# Designing a minibinder for SenX3

The target is the sensor-like histidine kinase SenX3 from Bifidobacterium.

Target sequence: MFADFNTMVEELGGIETMKNDFVSNVSHEIRNPLAAIKNYATMMRDMDMDKAQREECVRTIISASERLNALVTNTSNSTNSKARPSSPRPSTTT

Starting binder: MSSSSLSPEEIIIILALSTIAAILYALYDILNSSDDSRVRNIARFIIRKLDSFEDALEELLRRRR

Predicted complex (target, then binder):
Amino acid sequence: MFADFNTMVEELGGIETMKNDFVSNVSHEIRNPLAAIKNYATMMRDMDMDKAQREECVRTIISASERLNALVTNTSNSTNSKARPSSPRPSTTT
Amino acid sequence: MSSSSLSPEEIIIILALSTIAAILYALYDILNSSDDSRVRNIARFIIRKLDSFEDALEELLRRRR
């Protein structure tokens, strides 16, 4: 436990810089679809809407959510192998 | 939530996916609601989920700088 902590502190100098660049880039790209979702949800919260207007807002939020999902999924594939580090073999261990 | 082998990137991805799932369920509830008051409450829930996710992102960025 303490050994792992000390190792992490020593590694943070270099690795933290790389991770901060990645986190900053991902959070920036995520912010656009999040803002879209929040804007349309705010409209549904604050405005009087008929059924058609409500459905349009829902469809728009769904589209923004799909873009966010694609961003997150693509980033996961690019940044870290989405490979199965925890699946060394196809469940042959009883 | 266990933090074993979870990097900040993985935490962001998990939080984002959880937030998306909550939003999609809330949207389904909105489409099935005919009560404007309920729709407004569900919309507020969506906004709170987004704020929570944004707060988590900002916290991760602040700590790691």
């Amino acid at each position: 436990m303490f050994a792992d902590f000390n190792t992490m502190v020593e590694e943070l100098g270099g690795i933290e810089t790389m991770k901060n660049d990645f986190v900053s880039n991902v959070s920036h790209e995520i912010r656009n679809p999040l803002a879209a979702i929040k804007n349309y949800a705010t409209m549904m919260r604050d405005m009087d809407m008929d059924k058609a207007q409500r459905e349009e807002c829902v469809r728009t939020i769904i589209s923004a959510s799909e873009r966010l999902n694609a961003l997150v999924t693509n980033t996961s594939n690019s940044t870290n192998s989405k490979a199965r580090p925890s699946s060394p073999r196809p469940s042959t261990t009883t | 939530m266990s933090s074993s082998s979870l990097s900040p990137e993985e935490i962001i991805i998990i939080l984002a996916l959880s937030t998306i799932a909550a939003i999609l369920y809330a949207l389904y509830d909105i489409l099935n609601s005919s009560d404007d008051s309920r729709v407004r409450n569900i919309a507020r829930f969506i906004i709170r989920k987004l704020d929570s996710f944004e707060d988590a992102l900002e916290e991760l960025l602040r700590r790691r700088r």

All structures and binding effects here are model predictions, and experiments might show otherwise.

## I to V at position 13, R to K at position 40

Binder I13, in helix 1, touches target V72. Binder R40, in helix 2, lies against target R45, pairs with D48 and hydrogen-bonds to the backbone of R45 and M47. True or false: these replacements weaken predicted binding.

False; it barely shifts, and the starting design remains the running best. V13 still reaches target V72. K40 loses the backbone bonds but keeps the salt bridge, which may suffice.

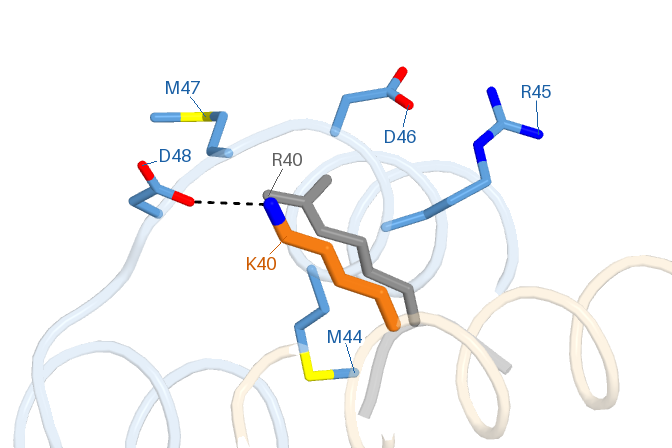
R to K at position 40 near target R45, M47 and D48, with the old side chain gray, the new one orange and target residues blue. Each close-up shows one of several predicted models, with close polar atoms joined by dashes; some don't hold up in repeat predictions, and the text doesn't count them.

## E to A at position 9, R to V at position 64

Binder E9, in helix 1, touches target K19 and F22, while binder R64, ending helix 2, hydrogen-bonds to target N20. Does this variant retain, exceed or fall short of the running best's predicted binding?

It falls far short and is dropped. No reliable bound arrangement emerges, so contacts cannot show which replacement matters.

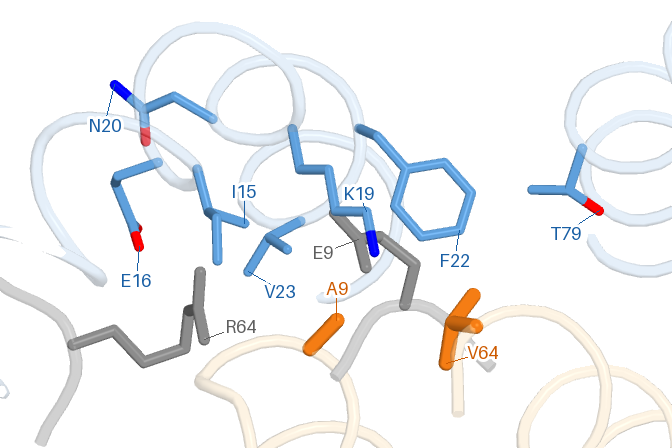
E to A at position 9 and R to V at position 64, near target K19, N20 and F22.

## R to A at positions 63 and 64

Binder R63 has no lasting target contact, while its neighbor R64 bonds to target N20. Would this variant hurt the binder's predicted grip?

Yes, severely, and it is discarded. Its placement on the target is uncertain, leaving the cause unclear.

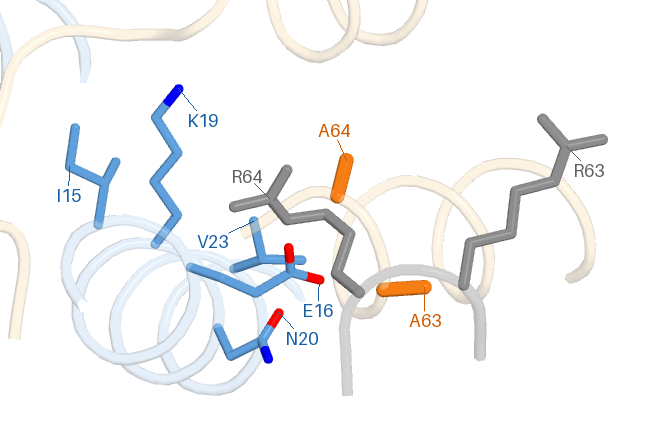
R to A at positions 63 and 64, overlaid on the earlier pose near target K19 and N20.

## I to V at position 13, L to V at position 50

Binder I13 meets target V72, and binder L50, midway along helix 2, meets target I37 and K38. True or false: this variant is predicted to bind more weakly.

False; predicted binding strengthens, making it the running best. V13 keeps its contact, V50 adds target L34, and binder L17 loses target V72. The compact valine at 50 may fit this greasy patch better, though neither replacement is tested alone.

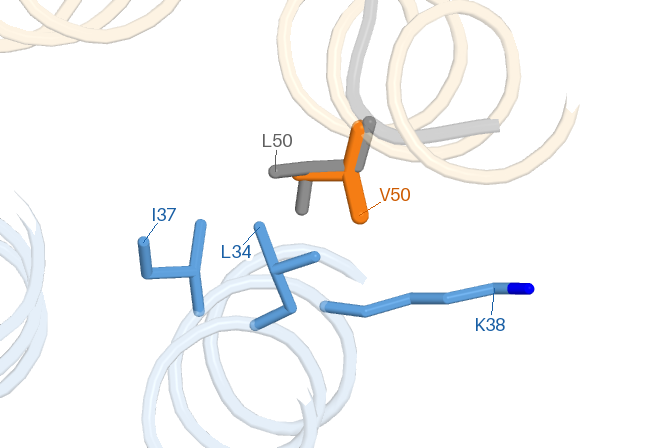
L to V at position 50, beside target L34, I37 and K38.

## R to K at position 40, L to E at position 61

Binder R40 engages target R45, M47 and D48, and binder L61, late in helix 2, touches target V23. Determine whether this variant retains, exceeds or falls short of the running best's computed binding.

It retains it, and the running best stands. E61 meets target S27 and forms a salt bridge with R31, while K40 again loses the backbone bonds. Gain and loss may cancel.

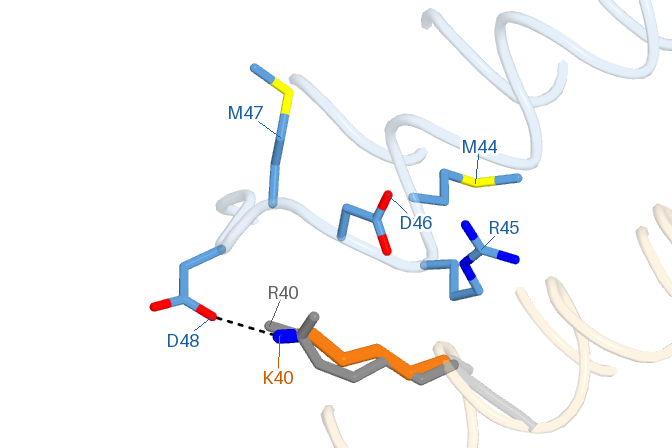
R to K at position 40, beside target R45, M47 and D48.

## L to R at position 17, R to V at position 64

Binder L17, in helix 1, grazes target N69 and T73, while binder R64 rests against target N20. Would these replacements hurt the modelled grip?

Yes, greatly, so neither is kept. No dependable complex is predicted. A charge near target V72 might be unwelcome, but no contacts confirm this.

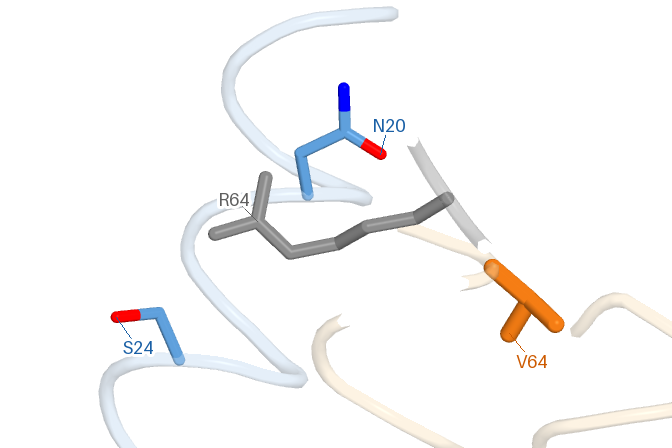
R to V at position 64, overlaid on the earlier pose near target N20 and S24.

## L to A at position 31, I to L at position 47

Binder L31, ending helix 1, touches target E55 and V58. Binder I47, in helix 2, touches target K38, A41, T42 and R45. True or false: predicted binding weakens.

False; it hardly moves, and the running best is unchanged. A31 no longer holds the target, and L47 keeps every partner except T42, suggesting that these lost contacts are dispensable.

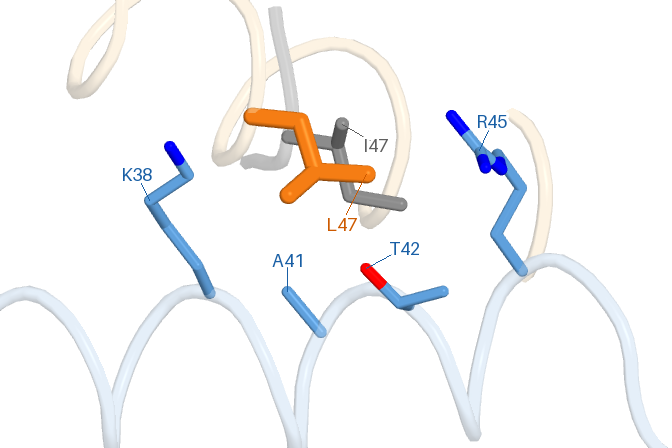
I to L at position 47, among target K38, A41, T42 and R45.

## L to Y at position 17, R to A at position 64

Binder L17 only brushes target N69 and T73, and binder R64 touches target N20. Does this variant retain, exceed or fall short of the running best's predicted binding?

It exceeds it and becomes the running best. Y17 lies against target V72 and hydrogen-bonds to T73, while A64 still touches N20. Tyrosine's ring and hydroxyl plausibly suit this partly greasy, partly polar spot, although credit cannot be separated. Losing R64 is evidently tolerable here.

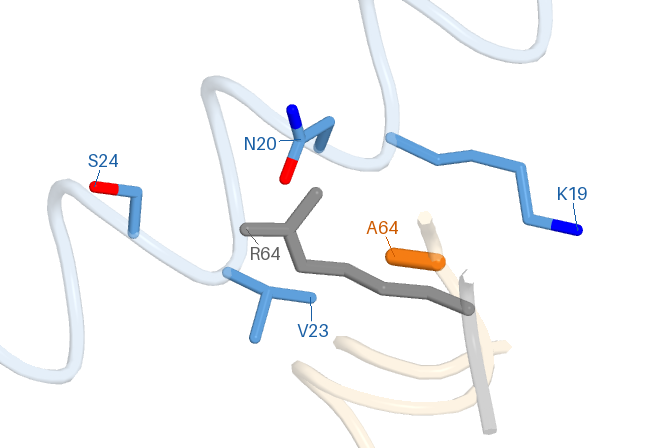
R to A at position 64, near target N20 and V23.

## E to D at position 9, V to M at position 39

Binder E9 reaches target F22 and T79, and binder V39, early in helix 2, touches target R54. Would this variant hurt the expected grip?

Yes, it weakens and is set aside. The shorter D9 loses target T79, while M39 adds M44. Lost reach or added bulk could be responsible.

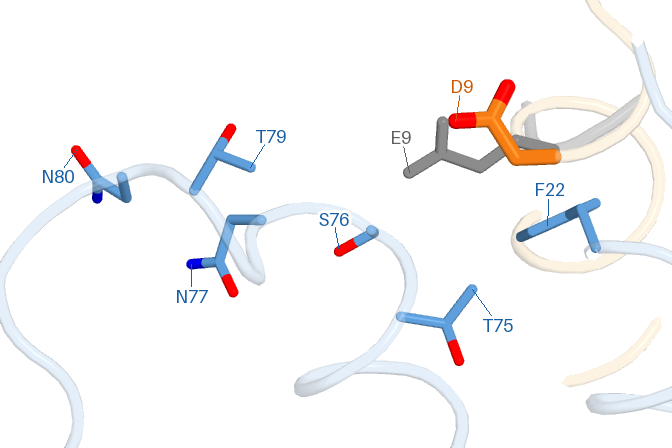
E to D at position 9, near target F22 and T79.

## A to V at position 16, A to F at position 43

Binder A16, in helix 1, faces target V72. Binder A43, in helix 2, sits against target M44 and R45. True or false: this variant is a weaker binder in the model.

True, by a large margin, and it is dropped. V16 adds target L68, and F43 adds A41, M49 and C57, but binder I30 loses target M44. The larger side chains probably crowd a close fit.

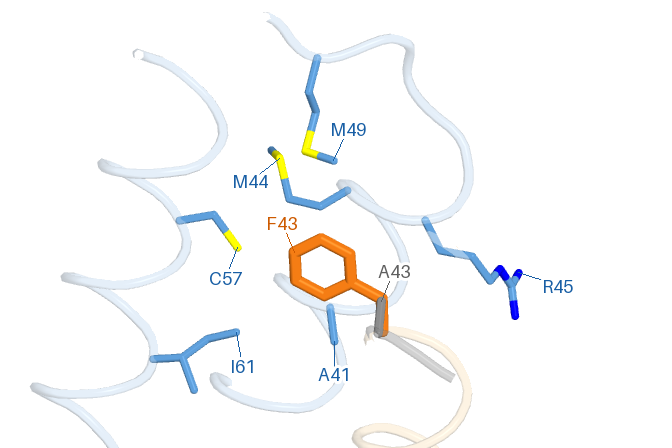
A to F at position 43, among target A41, M44, R45, M49 and C57.

## R to E at position 44, A to V at position 64

Binder R44, in helix 2, touches target R45, and binder A64 touches target N20. Determine whether predicted binding matches, exceeds or falls short of the running best's.

It matches, so the running best stays. E44 touches target R45 without forming a salt bridge, and V64 has no stable contact. Both positions seem peripheral, so valine at 64 alone is unlikely to explain the earlier losses.

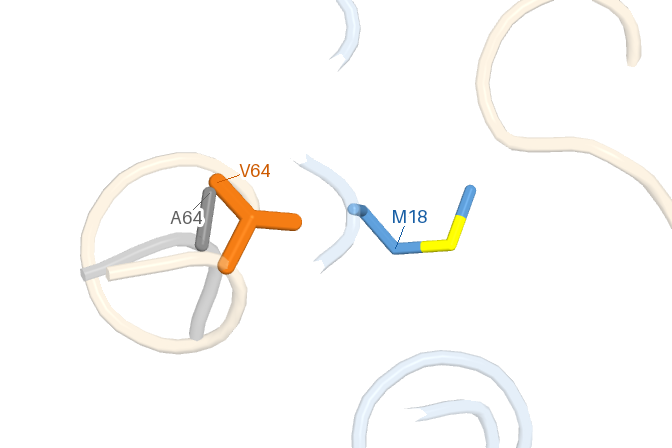
A to V at position 64, with the old binder overlaid on the new pose near target M18.

## A to G at position 16, L to E at position 61

Binder A16 meets target V72, and binder L61 meets target V23 and S24. Would these replacements hurt the predicted grip?

No, they improve it, giving a new running best. G16 only skims target V72, E61 touches S27 and pairs with R31, and binder A64 shifts from target N20 to V23. Glycine may ease the fit while glutamate supplies a complementary charge. E61 brought no net gain alongside K40, so the salt bridge cannot take sole credit.

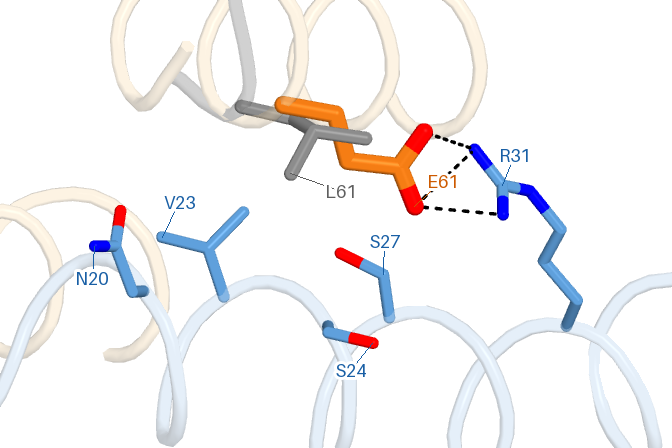
L to E at position 61, near target V23, S27 and R31.

## P to A at position 8, L to F at position 57

Binder P8, starting helix 1, touches target K19 and V23. Binder L57, in helix 2, touches target I30. True or false: computed binding weakens.

True, and the variant is discarded. A8 barely reaches target K19 and F22, while F57 trades I30 for V23, V26 and S27. Either change may loosen the hydrophobic packing.

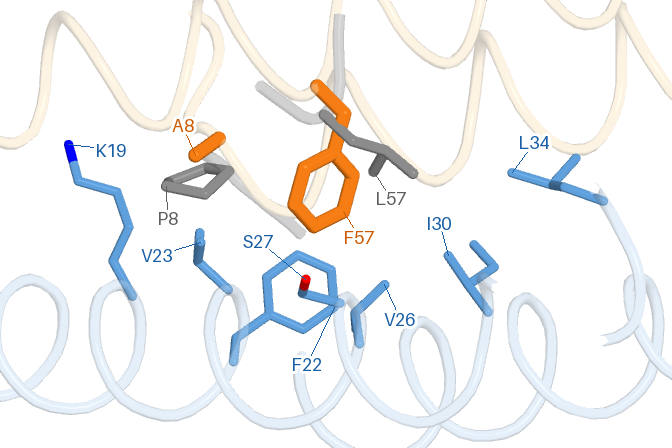
P to A at position 8 and L to F at position 57, near target K19, V23, V26 and I30.

## V to P at position 50, L to I at position 60

Binder V50 contacts target L34, I37 and K38, while binder L60, in helix 2, grazes target V23. Does this variant retain, exceed or fall short of the running best's modelled binding?

It falls short and is not kept. P50 keeps the same partners, I60 settles against target V23, and binder E54 gains a salt bridge with target R31. These contacts do not explain the decline; proline may strain the helix.

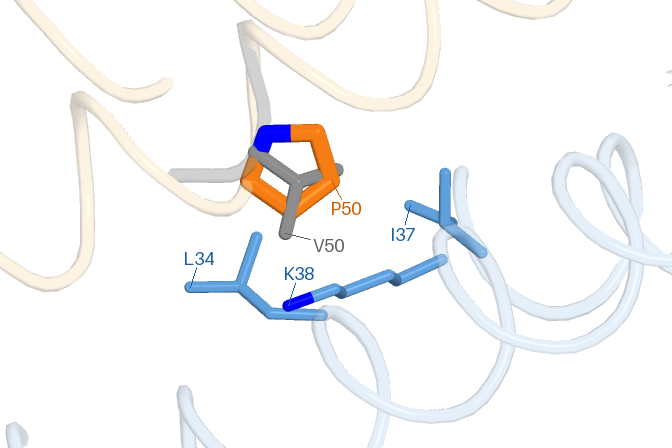
V to P at position 50, beside target L34, I37 and K38.

## Y to F at position 17, V to H at position 50

Binder Y17 touches target V72 and bonds to T73, while binder V50 sits against target L34, I37 and K38. Would this variant hurt the predicted grip?

Yes, sharply, and the running best stands. F17 loses the hydrogen bond. H50 bonds to the backbone of target L34 but loses I37. Both the missing hydroxyl and a polar ring in a greasy patch are plausible costs.

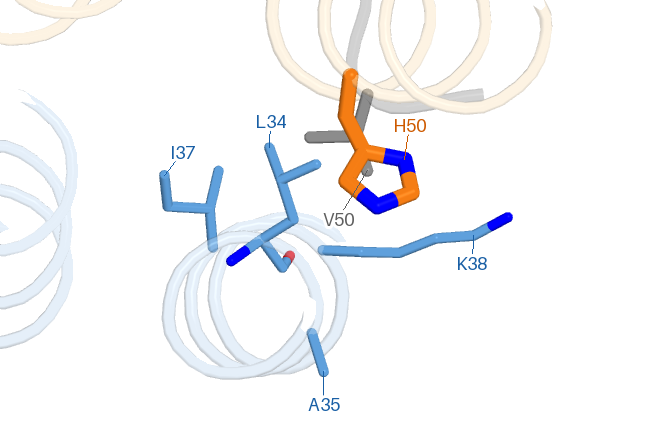
V to H at position 50, near target L34, I37 and K38.

## L to F at position 27, A to L at position 43

Binder L27, in helix 1, nestles against target V58, I61 and I62, and binder A43 against target M44 and R45. True or false: these replacements weaken predicted binding.

True, greatly, and they are dropped. F27 trades target I62 for M44, and L43 adds A41. Binder I30, V39 and R40 lose contact with target M44, R54 and the M47 backbone, respectively. Crowding around target M44 again seems likely.

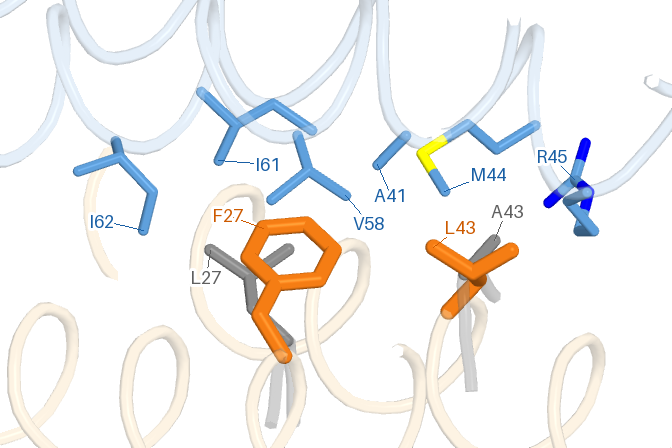
L to F at position 27 and A to L at position 43, near target M44, R45, V58 and I62.

## What SenX3 wants from a binder

The overall best design carries V13, G16, Y17, V50, E61 and A64. It is predicted to bind far better than the start, with a confidently modelled interface.

Final binder: MSSSSLSPEEIIVILGYSTIAAILYALYDILNSSDDSRVRNIARFIIRKVDSFEDALEELERRAR

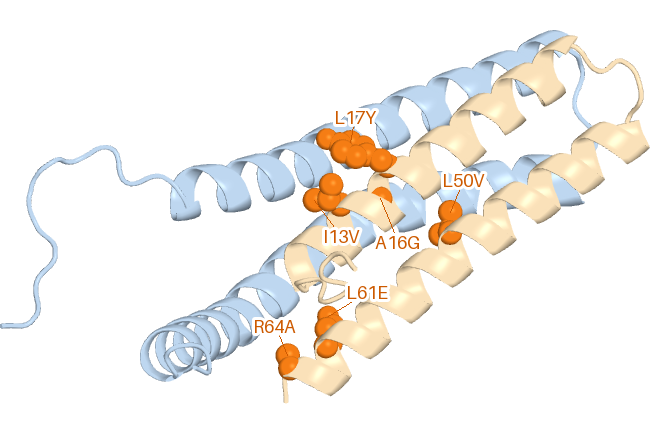
The final complex, with the target pale blue, the binder pale orange and side chains that differ from the start as orange spheres.

The predictions favor a closely fitted hydrophobic face on both binder helices. In helix 1, P8 and I12 cover target V23 and V26, V13 meets V72, I20 meets L68, and L27 meets V58, I61 and I62. In helix 2, compact V50 fits target L34 and I37, while F53 and L57 cover target I30.

Polar partners complete the modelled interface. Binder Y17 offers a hydroxyl to target T73, acidic binder D36, D51 and E61 pair with target R54, K38 and R31, and a basic residue at binder position 40 pairs with target D48.

The predictions also favor small residues at binder positions 16 and 43, and tolerate some variation at 31, 44 and 47. They argue against bulk near target M44, proline or histidine at binder position 50, and shortening binder E9, though each warning comes from paired replacements.